Engineer: The target is bovine active breakpoint cluster region-related protein (ABR): VKISVVTKRERSKVPYIVRQCVEEVEKRGIEEVGIYRISGVATDIQALKAVFDANNKDILLMLSDMDINAIAGTLKLYFRELPEPLLTDRLYPAFMEGIALSDPAAKENCMMHLLRSLPDPNLITFLFLLEHLKRVAEKEPVNKMSLHNLATVFGPTLLRPSEVESKAHLTSAADIWSHDVMAQVQVLLYYLQHPPISF

The starting antibody Fv is: VH: EVQLVQSGGGLVKPGGSLRLSCAASGFTFSDYYMNWVRQAPGKGLEWVSYISYSGDYTYYADSVKGRFTISRDNAKNSLYLQMNSLRAEDTAVYYCAREDILTGYYDAFDIWGQGTMVTVSS VL: DIQMTQSPSSVSASIGDRVTITCRASQSISSYLNWYQQKPGKAPKLLIYAASSLQSGVPSRFSGSGSGTYFTLTISSLQAEDFAVYFCQQYYSTPYTFGGGTKVDIK

The two are predicted to dock like this:
């Protein structure tokens, strides 16, 4: 289900599953070594996702009892399973072009304009996640998660080519795959290092 | 200096219309959600409406839905509230308020206008 | 809609007193709660966001706590400029709703 449908139905700016998973990580996971990098138990992740999808009254009880790596995994699964990536597949080529710009001022103008081109629910949810990831990285001495580590985990999850775009790059799949993944990481890292605040 | 300067209030008869304006300065207006909040004399605060930074998404309290329209002109750094079919219970001080959406997960009203009085009376 | 119930409706206190104001939500709002101060004839001023985070420029004698359905605002040592009305506000979902306010008066 698209994020815009979820937020309208919930009368919220950020999907409930995203808000609840982030809140729990803020409470119990900020000092967890390898948070977001370490995989949670797959059956726990699937179970929690199913409870969220069913809007079950047991959600809060499950969150309080569940391993924090499974909660982090549920958040990652949510973004991976979106029908369109959070940063949209429509804007994927523009993000790839923007991150490749060599002039720092042109790059910043382009990258901030691209964010404004997102639908509002996508943008708000991205900014919500970005602020959370920045707070996780602030605790790197304890949790061992740098900005680069977090960008590696989330970059390819949030920014993916469409099926049509993927097929257009079939001439050297191995080279294209590693270049695109590196660029997807760099896009998220850029925003983590240059937060889109109005200053 | 970051500020919101309001205008457009006054006395109007029931069933009448009024348009409130809120002019922003000292910040990039198009980076923020904007809100209207009202306060009846001697009463508490009531959220009225918000508008997204682009203007594409608007939401209203049930008490004003269908009668009030929030809008913005980012080129003029201005926020508006068109109030139609006014009722006595709409009598209040109306505040515009900036909501910081770009810094993440908290939707606090960090900058408020000075307020403008709307009186609906025969 | 989420109802916000604030108590007390008023409190009389002296300079230096510790004042505690409570706010209850009709359903869980996690930590999506703000506190505002309003002086007569003035617009509200943000004090606390996200239940417990102090807004820039707000004195450290103000603190917030709570999550779920129960929240408190505490003024650890009341000052002359703190006599005002205080409002909680949820931003968990629209319509955003405020508590009824707590007036802090001089004793």
């Amino acid at each position: 289900v698209k994020i815009s449908v979820v937020t309208k139905r919930e009368r919220s700016k950020v999907p409930y599953i995203v808000r609840q998973c982030v809140e729990e990580v803020e409470k119990r996971g900020i000092e967890e070594v390898g948070i977001y990098r370490i995989s949670g138990v797959a059956t726990d992740i699937q179970a929690l996702k199913a409870v969220f999808d069913a809007n079950n009254k047991d959600i809060l009880l499950m969150l309080s009892d569940m391993d924090i790596n499974a909660i982090a995994g549920t958040l990652k699964l949510y973004f991976r399973e979106l029908p369109e990536p959070l940063l949209t597949d429509r804007l994927y080529p523009a993000f790839m072009e923007g991150i490749a710009l060599s002039d720092p001022a042109a790059k910043e103008n382009c990258m901030m304009h691209l964010l404004r081109s997102l639908p509002d629910p996508n943008l708000i949810t991205f900014l919500f996640l970005l602020e959370h990831l920045k707070r996780v990285a602030e605790k790197e001495p304890v949790n061992k998660m740098s900005l680069h580590n977090l960008a590696t985990v989330f970059g390819p999850t949030l920014l993916r080519p469409s099926e049509v775009e993927s097929k257009a790059h079939l001439t050297s799949a191995a080279d294209i795959w590693s270049h695109d993944v590196m660029a997807q990481v760099q896009v998220l890292l850029y925003y983590l290092q240059h937060p889109p605040i109005s200053f | 200096e970051v500020q919101l300067v309001q205008s457009g209030g006054g006395l109007v008869k029931p069933g009448g219309s009024l348009r409130l304006s809120c002019a922003a300065s000292g910040f990039t207006f198009s980076d923020y959600y904007m809100n209207w909040v009202r306060q009846a004399p001697g009463k508490g605060l009531e959220w009225v409406s918000y508008i997204s930074y682009s203007g594409d998404y608007t939401y209203y309290a049930d008490s004003v839905k269908g009668r009030f329209t929030i809008s913005r002109d980012n080129a003029k750094n201005s926020l508006y509230l068109q109030m139609n079919s006014l009722r006595a219970e709409d009598t209040a001080v109306y505040y515009c308020a900036r909501e910081d959406i770009l810094t993440g997960y908290y939707d606090a009203f960090d900058i408020w206008g000075q307020g403008t009085m709307v009186t609906v009376s025969s | 809609d989420i109802q916000m119930t604030q108590s007390p409706s008023s409190v009389s206190a002296s300079i230096g007193d510790r004042v505690t104001i409570t706010c209850r939500a009709s359903q869980s709002i996690s930590s999506y709660l703000n506190w505002y101060q309003q002086k007569p004839g003035k617009a509200p001023k943000l004090l606390i966001y996200a239940a417990s985070s102090l807004q820039s420029g707000v004195p450290s004698r103000f603190s917030g706590s709570g999550s779920g359905t129960y929240f408190t605002l505490t003024i650890s040592s009341l000052q002359a400029e703190d006599f005002a009305v205080y409002f909680c506000q949820q931003y968990y979902s629209t319509p955003y709703t405020f508590g009824g306010g707590t007036k802090v008066d001089i004793k």

Analyst: None of these binders has been made or tested, so all structures and binding effects are predictions.

Engineer: Numbering sequentially along each chain, what does heavy Y50D+S52K+T103L do?

Analyst: The starting antibody has no reliable pose, so the old residues have no assignable contacts. Predicted binding is unchanged and remains poor. The mutant cannot be placed reliably either, and the start stays the incumbent.

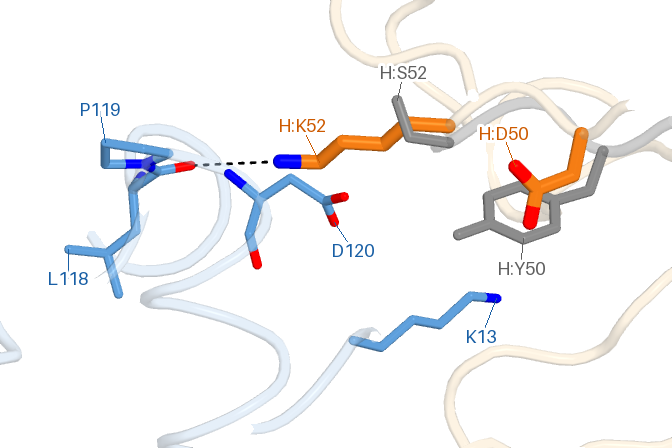
Heavy S52K and Y50D are shown with target Lys13 and Asp120, with old side chains gray, new ones orange and target residues blue. Throughout, dashed lines are the polar contacts of just the one model drawn; the text follows the consensus of the predictions, so the two can differ.

Engineer: What about heavy D100L+I101S+T103S?

Analyst: Again, the old contacts are unknown. Predicted binding is greatly improved, and this mutant becomes the incumbent. Heavy Ser103 rests against target Leu127, while heavy Leu100 and Ser101 make no lasting contact. The changes may reshape CDR-H3 to fit, but none can be credited alone.

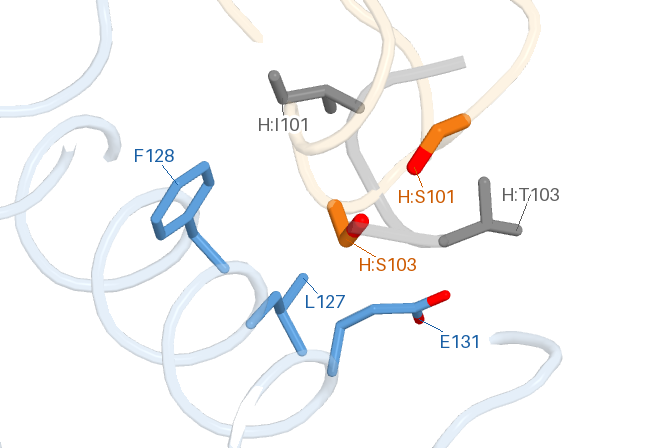
Heavy T103S and I101S are shown with target Leu127, Phe128 and Glu131, with the old binder overlaid on the new pose.

Engineer: And heavy Y50W?

Analyst: Heavy Tyr50, in CDR-H2, lies against target Lys13. The calculation strongly disfavors the change. Tryptophan keeps that contact and light Tyr92 gains one with target Arg19, but heavy Tyr53 loses its backbone hydrogen bond to target Asp120 and its packing against Ile124. The larger ring may displace the loop in this background.

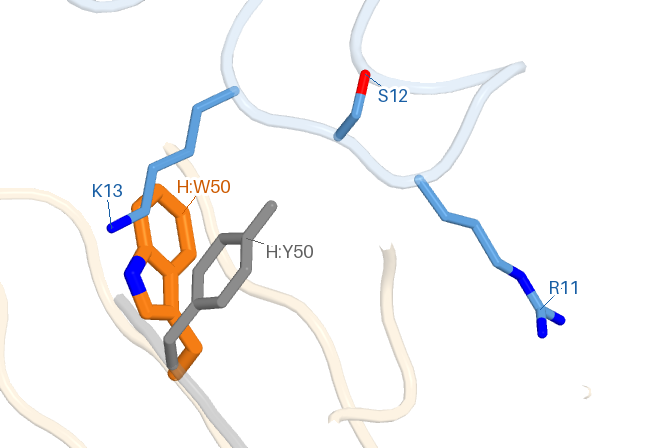
Heavy Y50W is shown with target Arg11, Ser12 and Lys13.

Engineer: How does heavy Y59D fare?

Analyst: Heavy Tyr59, also in CDR-H2, touches target Lys8 and Arg11. Predicted binding is probably reduced, so the incumbent stays. Aspartate forms a salt bridge with target Arg11, which also gains hydrogen bonds from light Thr94 and the heavy Tyr60 backbone. These polar contacts may not repay the lost aromatic packing.

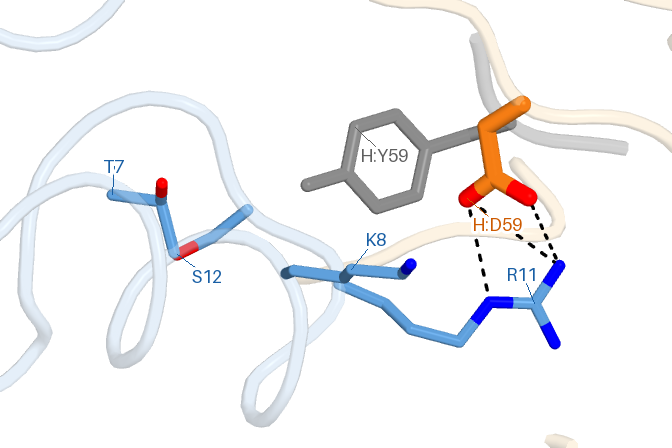
Heavy Y59D is shown with target Lys8 and Arg11.

Engineer: What happens with heavy S54R+D56S?

Analyst: In CDR-H2, heavy Ser54 hydrogen-bonds to target Asp120 through backbone and side chain, while heavy Asp56 grazes it. Predicted binding is greatly reduced, and the pair is dropped. The mutant has no dependable pose, so there are no contacts to explain why.

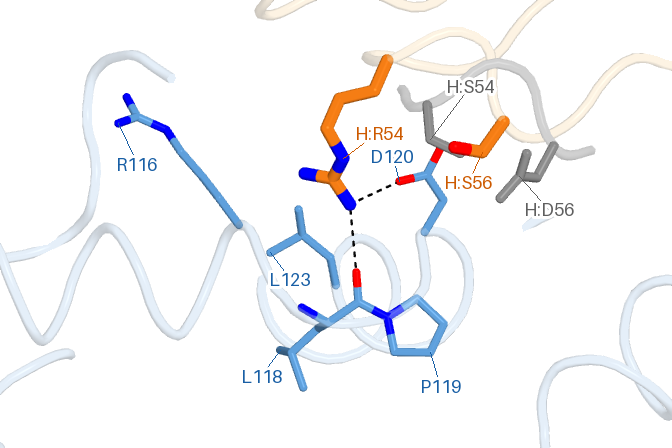
Heavy S54R and D56S are shown with target Arg116, Leu118 and Asp120.

Engineer: And heavy Y59D+S101L+L102S?

Analyst: Heavy Tyr59 touches target Lys8 and Arg11. In CDR-H3, heavy Ser101 has no stable partner and Leu102 meets target Leu127. The calculation disfavors this mutant. Heavy Asp59 pairs with target Arg11, heavy Leu101 reaches target Phe199, and heavy Ser102 meets target Ile197. Heavy Asp31 trades its contacts with target Ser198 and Phe199 for Ile197. That rearrangement or the lost tyrosine could be responsible.

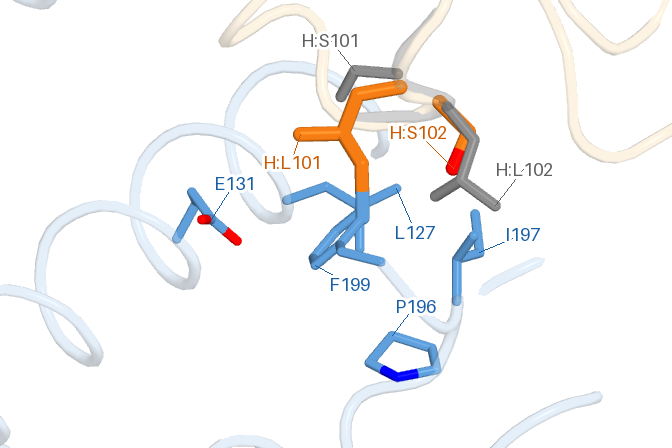
Heavy L102S and S101L are shown with target Leu127, Ile197 and Phe199.

Engineer: What does heavy D31S+S54R+Y59D+D107E do?

Analyst: Heavy Asp31, in CDR-H1, forms a salt bridge with target Arg116 and contacts Ser198 and Phe199. Heavy Ser54 bonds to target Asp120, heavy Tyr59 touches target Lys8 and Arg11, and heavy Asp107 in CDR-H3 pairs with target Lys13. Predicted binding is slightly improved, making this the incumbent.

Heavy Arg54 forms a salt bridge with target Asp120 and hydrogen-bonds to the backbones of Arg116 and Leu118. Heavy Ser31 bonds to the target Phe199 backbone, while heavy Asp59 and Glu107 pair with target Arg11 and Lys13, respectively. Arginine's reach and charge may help, but its effect is not isolated.

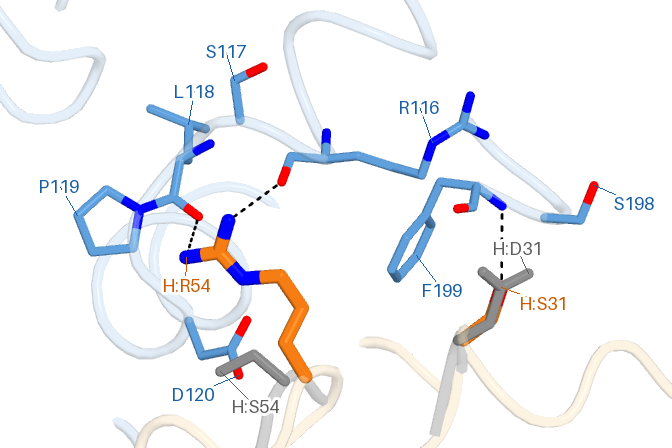
Heavy S54R and D31S are shown with target Arg116, Leu118, Asp120 and Phe199.

Engineer: How about heavy R54S+S101V+E107D?

Analyst: Heavy Arg54 holds the target segment around Asp120, heavy Ser101 has no regular partner, and heavy Glu107 pairs with target Lys13. Predicted binding is essentially unchanged, and the incumbent stays. Heavy Ser54 only brushes target Asp120, but heavy Val101 packs against target Lys13 and Ile124, and heavy Asp107 keeps the salt bridge. New packing may offset the lost arginine bonds.

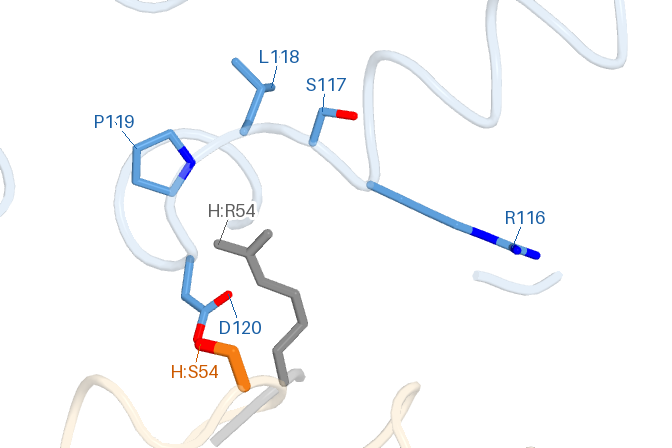
Heavy R54S is shown with target Arg116, Leu118 and Asp120.

Engineer: And heavy L102P?

Analyst: Heavy Leu102 now lies against target Ile197 and Phe199. The calculation has no real preference, so leucine stays. Proline just grazes target Leu127, and contacts elsewhere come and go, suggesting that leucine's hydrophobic packing is dispensable.

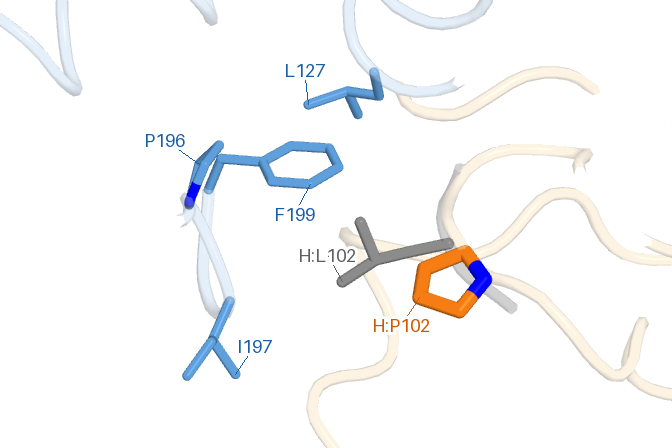
Heavy L102P is shown with target Leu127, Ile197 and Phe199.

Engineer: What about heavy D56S+S101V+L102P?

Analyst: Heavy Asp56 bonds to the backbone of target Asp120, bringing their negative charges close. Heavy Ser101 lacks a steady contact, and heavy Leu102 touches target Ile197 and Phe199. Predicted binding is about the same, so nothing carries forward. Heavy Ser56 bonds to target Asp120, heavy Val101 finds no lasting partner, and heavy Pro102 meets target Phe199. Any relief of charge repulsion brings no net gain here.

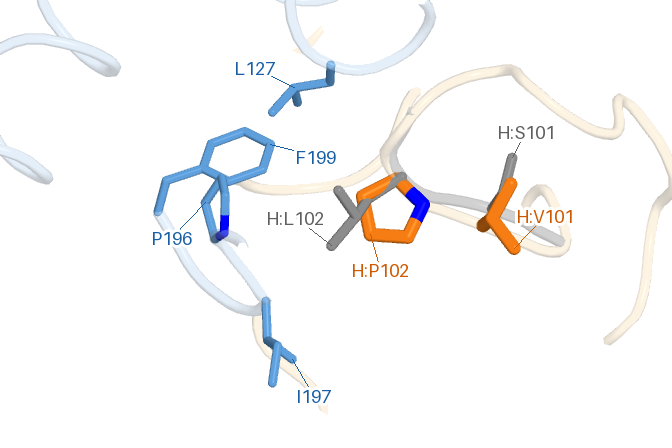
Heavy L102P and S101V are shown with target Leu127, Ile197 and Phe199.

Engineer: How does heavy D56S+S101T with light T94I fare?

Analyst: Heavy Asp56 still sits beside target Asp120, and heavy Ser101 remains unengaged. Light Thr94, in CDR-L3, touches and hydrogen-bonds to target Arg11. The calculation slightly favors this mutant, which becomes the incumbent. Heavy Ser56 bonds to target Asp120, and heavy Thr101 makes no stable contact. Light Ile94 keeps only the packing against target Arg11, which also loses a salt bridge with heavy Asp62. Removing repulsion may help, but heavy D56S also appears in the preceding neutral mutant, so its companions probably matter.

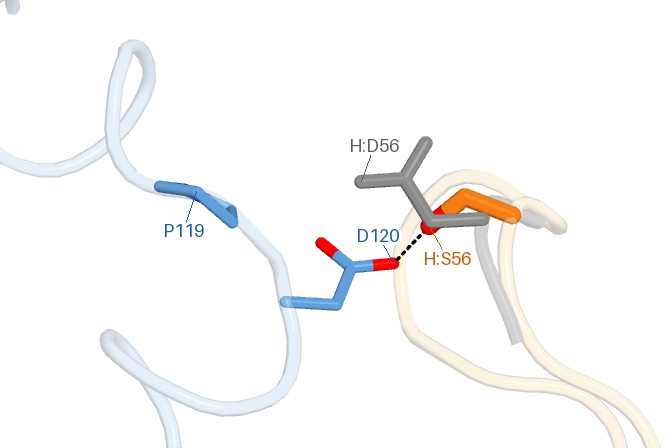
Heavy D56S is shown with target Pro119 and Asp120.

Engineer: What does heavy L102P do in this background?

Analyst: Here heavy Leu102 only skims target Ile124, Leu127, Ile197 and Phe199. Predicted binding is effectively unchanged, and leucine is kept. Proline brushes target Ile124 and Leu127, again suggesting that this side chain contributes little.

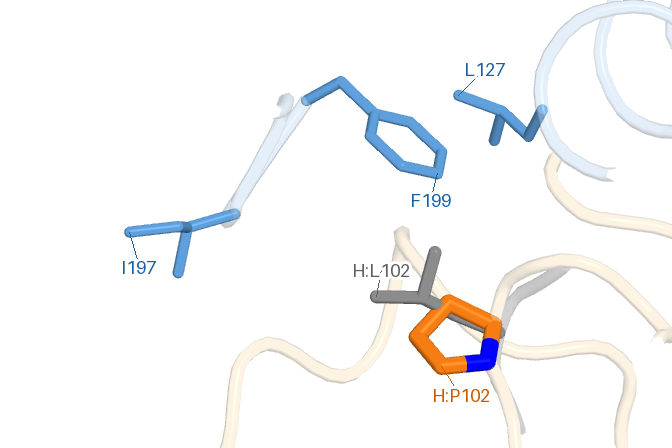
Heavy L102P is shown with target Leu127, Ile197 and Phe199.

Engineer: And heavy R54S+L102P with light I94T?

Analyst: Heavy Arg54 bonds to target Arg116, Leu118 and Asp120, heavy Leu102 makes glancing contacts, and light Ile94 rests on target Arg11. The mutant is roughly level in predicted binding and is not adopted. Heavy Ser54 hydrogen-bonds to target Asp120, though heavy Ser56 no longer does, and heavy Pro102 remains peripheral. Light Thr94 regains its hydrogen bonds to target Arg11, perhaps balancing the losses.

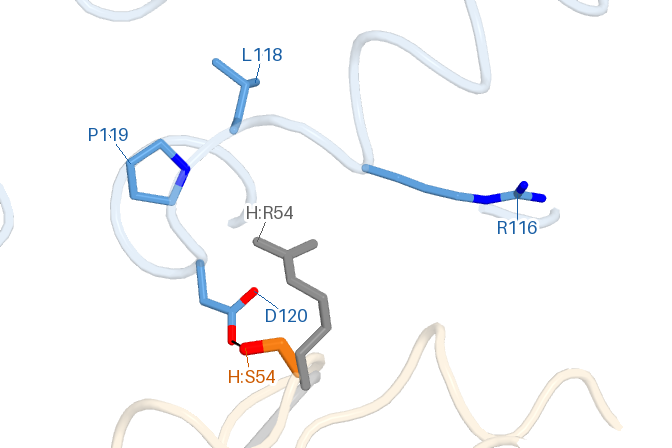
Heavy R54S is shown with target Arg116, Leu118 and Asp120.

Engineer: What about heavy T58I+L102P with light I94T?

Analyst: Heavy Thr58, in CDR-H2, has no persistent contact, heavy Leu102 skims the target's hydrophobic patch, and light Ile94 touches target Arg11. Predicted binding is slightly reduced, so the incumbent stays. Heavy Ile58 finds no partner either, heavy Pro102 meets target Phe199, and light Thr94 bonds to target Arg11. These contacts do not explain the decline.

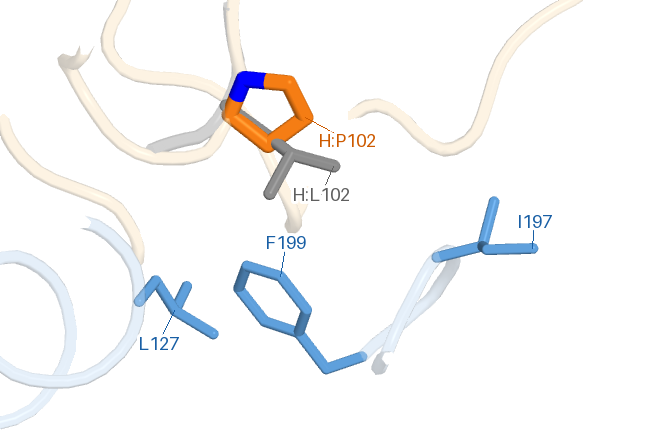
Heavy L102P is shown with target Leu127, Ile197 and Phe199.

Engineer: How does heavy Y50W fare on this incumbent?

Analyst: Heavy Tyr50 still lies against target Lys13. Predicted binding is about unchanged, and tyrosine stays. Tryptophan keeps the contact, heavy Asp62 regains its salt bridge with target Arg11, and heavy Arg54 loses its bond to target Leu118. Heavy Tyr53 keeps its contacts this time, which may explain why the larger ring is tolerated.

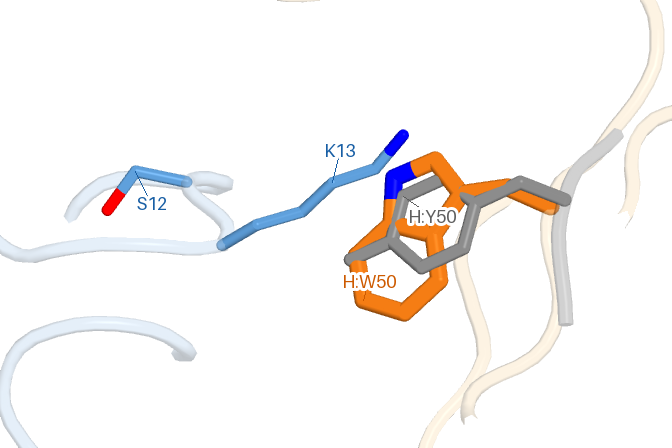
Heavy Y50W is shown with target Ser12 and Lys13.

Engineer: Which design comes out best overall?

Analyst: It carries heavy D31S+S54R+D56S+Y59D+D100L+I101T+T103S+D107E and light T94I, with predicted binding greatly improved over the start. Its sequence is: VH: EVQLVQSGGGLVKPGGSLRLSCAASGFTFSSYYMNWVRQAPGKGLEWVSYISYRGSYTDYADSVKGRFTISRDNAKNSLYLQMNSLRAEDTAVYYCARELTLSGYYEAFDIWGQGTMVTVSS VL: DIQMTQSPSSVSASIGDRVTITCRASQSISSYLNWYQQKPGKAPKLLIYAASSLQSGVPSRFSGSGSGTYFTLTISSLQAEDFAVYFCQQYYSIPYTFGGGTKVDIK

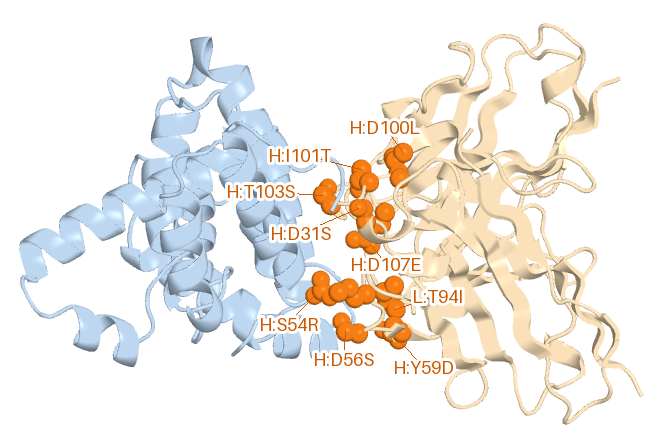
The final complex is shown with the target pale blue, the binder pale orange and side chains that differ from the start as orange spheres.

Engineer: What does this target want from a binder?

Analyst: The large predicted gain comes from changing heavy positions 100, 101 and 103 together, to leucine and small polar residues. In the final model, heavy Ser103 meets target Leu127 and Glu131, and the aromatic heavy Tyr105 packs against target Val22, Phe128 and His132.

Around target Asp120, the predictions favor hydrogen-bond donors: heavy Ser52, Ser56 and Arg54, with serine a comparable option at 54 in some combinations. Heavy Tyr53 covers target Leu123, Ile124 and Phe199, and heavy Ser31 bonds to that phenylalanine's backbone. Target Lys13 takes an acid, heavy Glu99, and the rings of heavy Tyr33 and Tyr50. Target Arg11 takes heavy Asp59 and light Ile94, while light Tyr32 and Tyr92 engage the target helix around Arg19.

Heavy position 102 tolerates proline without benefit. The predictions caution against tryptophan at heavy 50, which is neutral at best, and against trading aromatic packing for a salt bridge alone. They also favor judging changes in context: heavy S54R+D56S is strongly disfavored in an early background, yet both changes belong to the best design.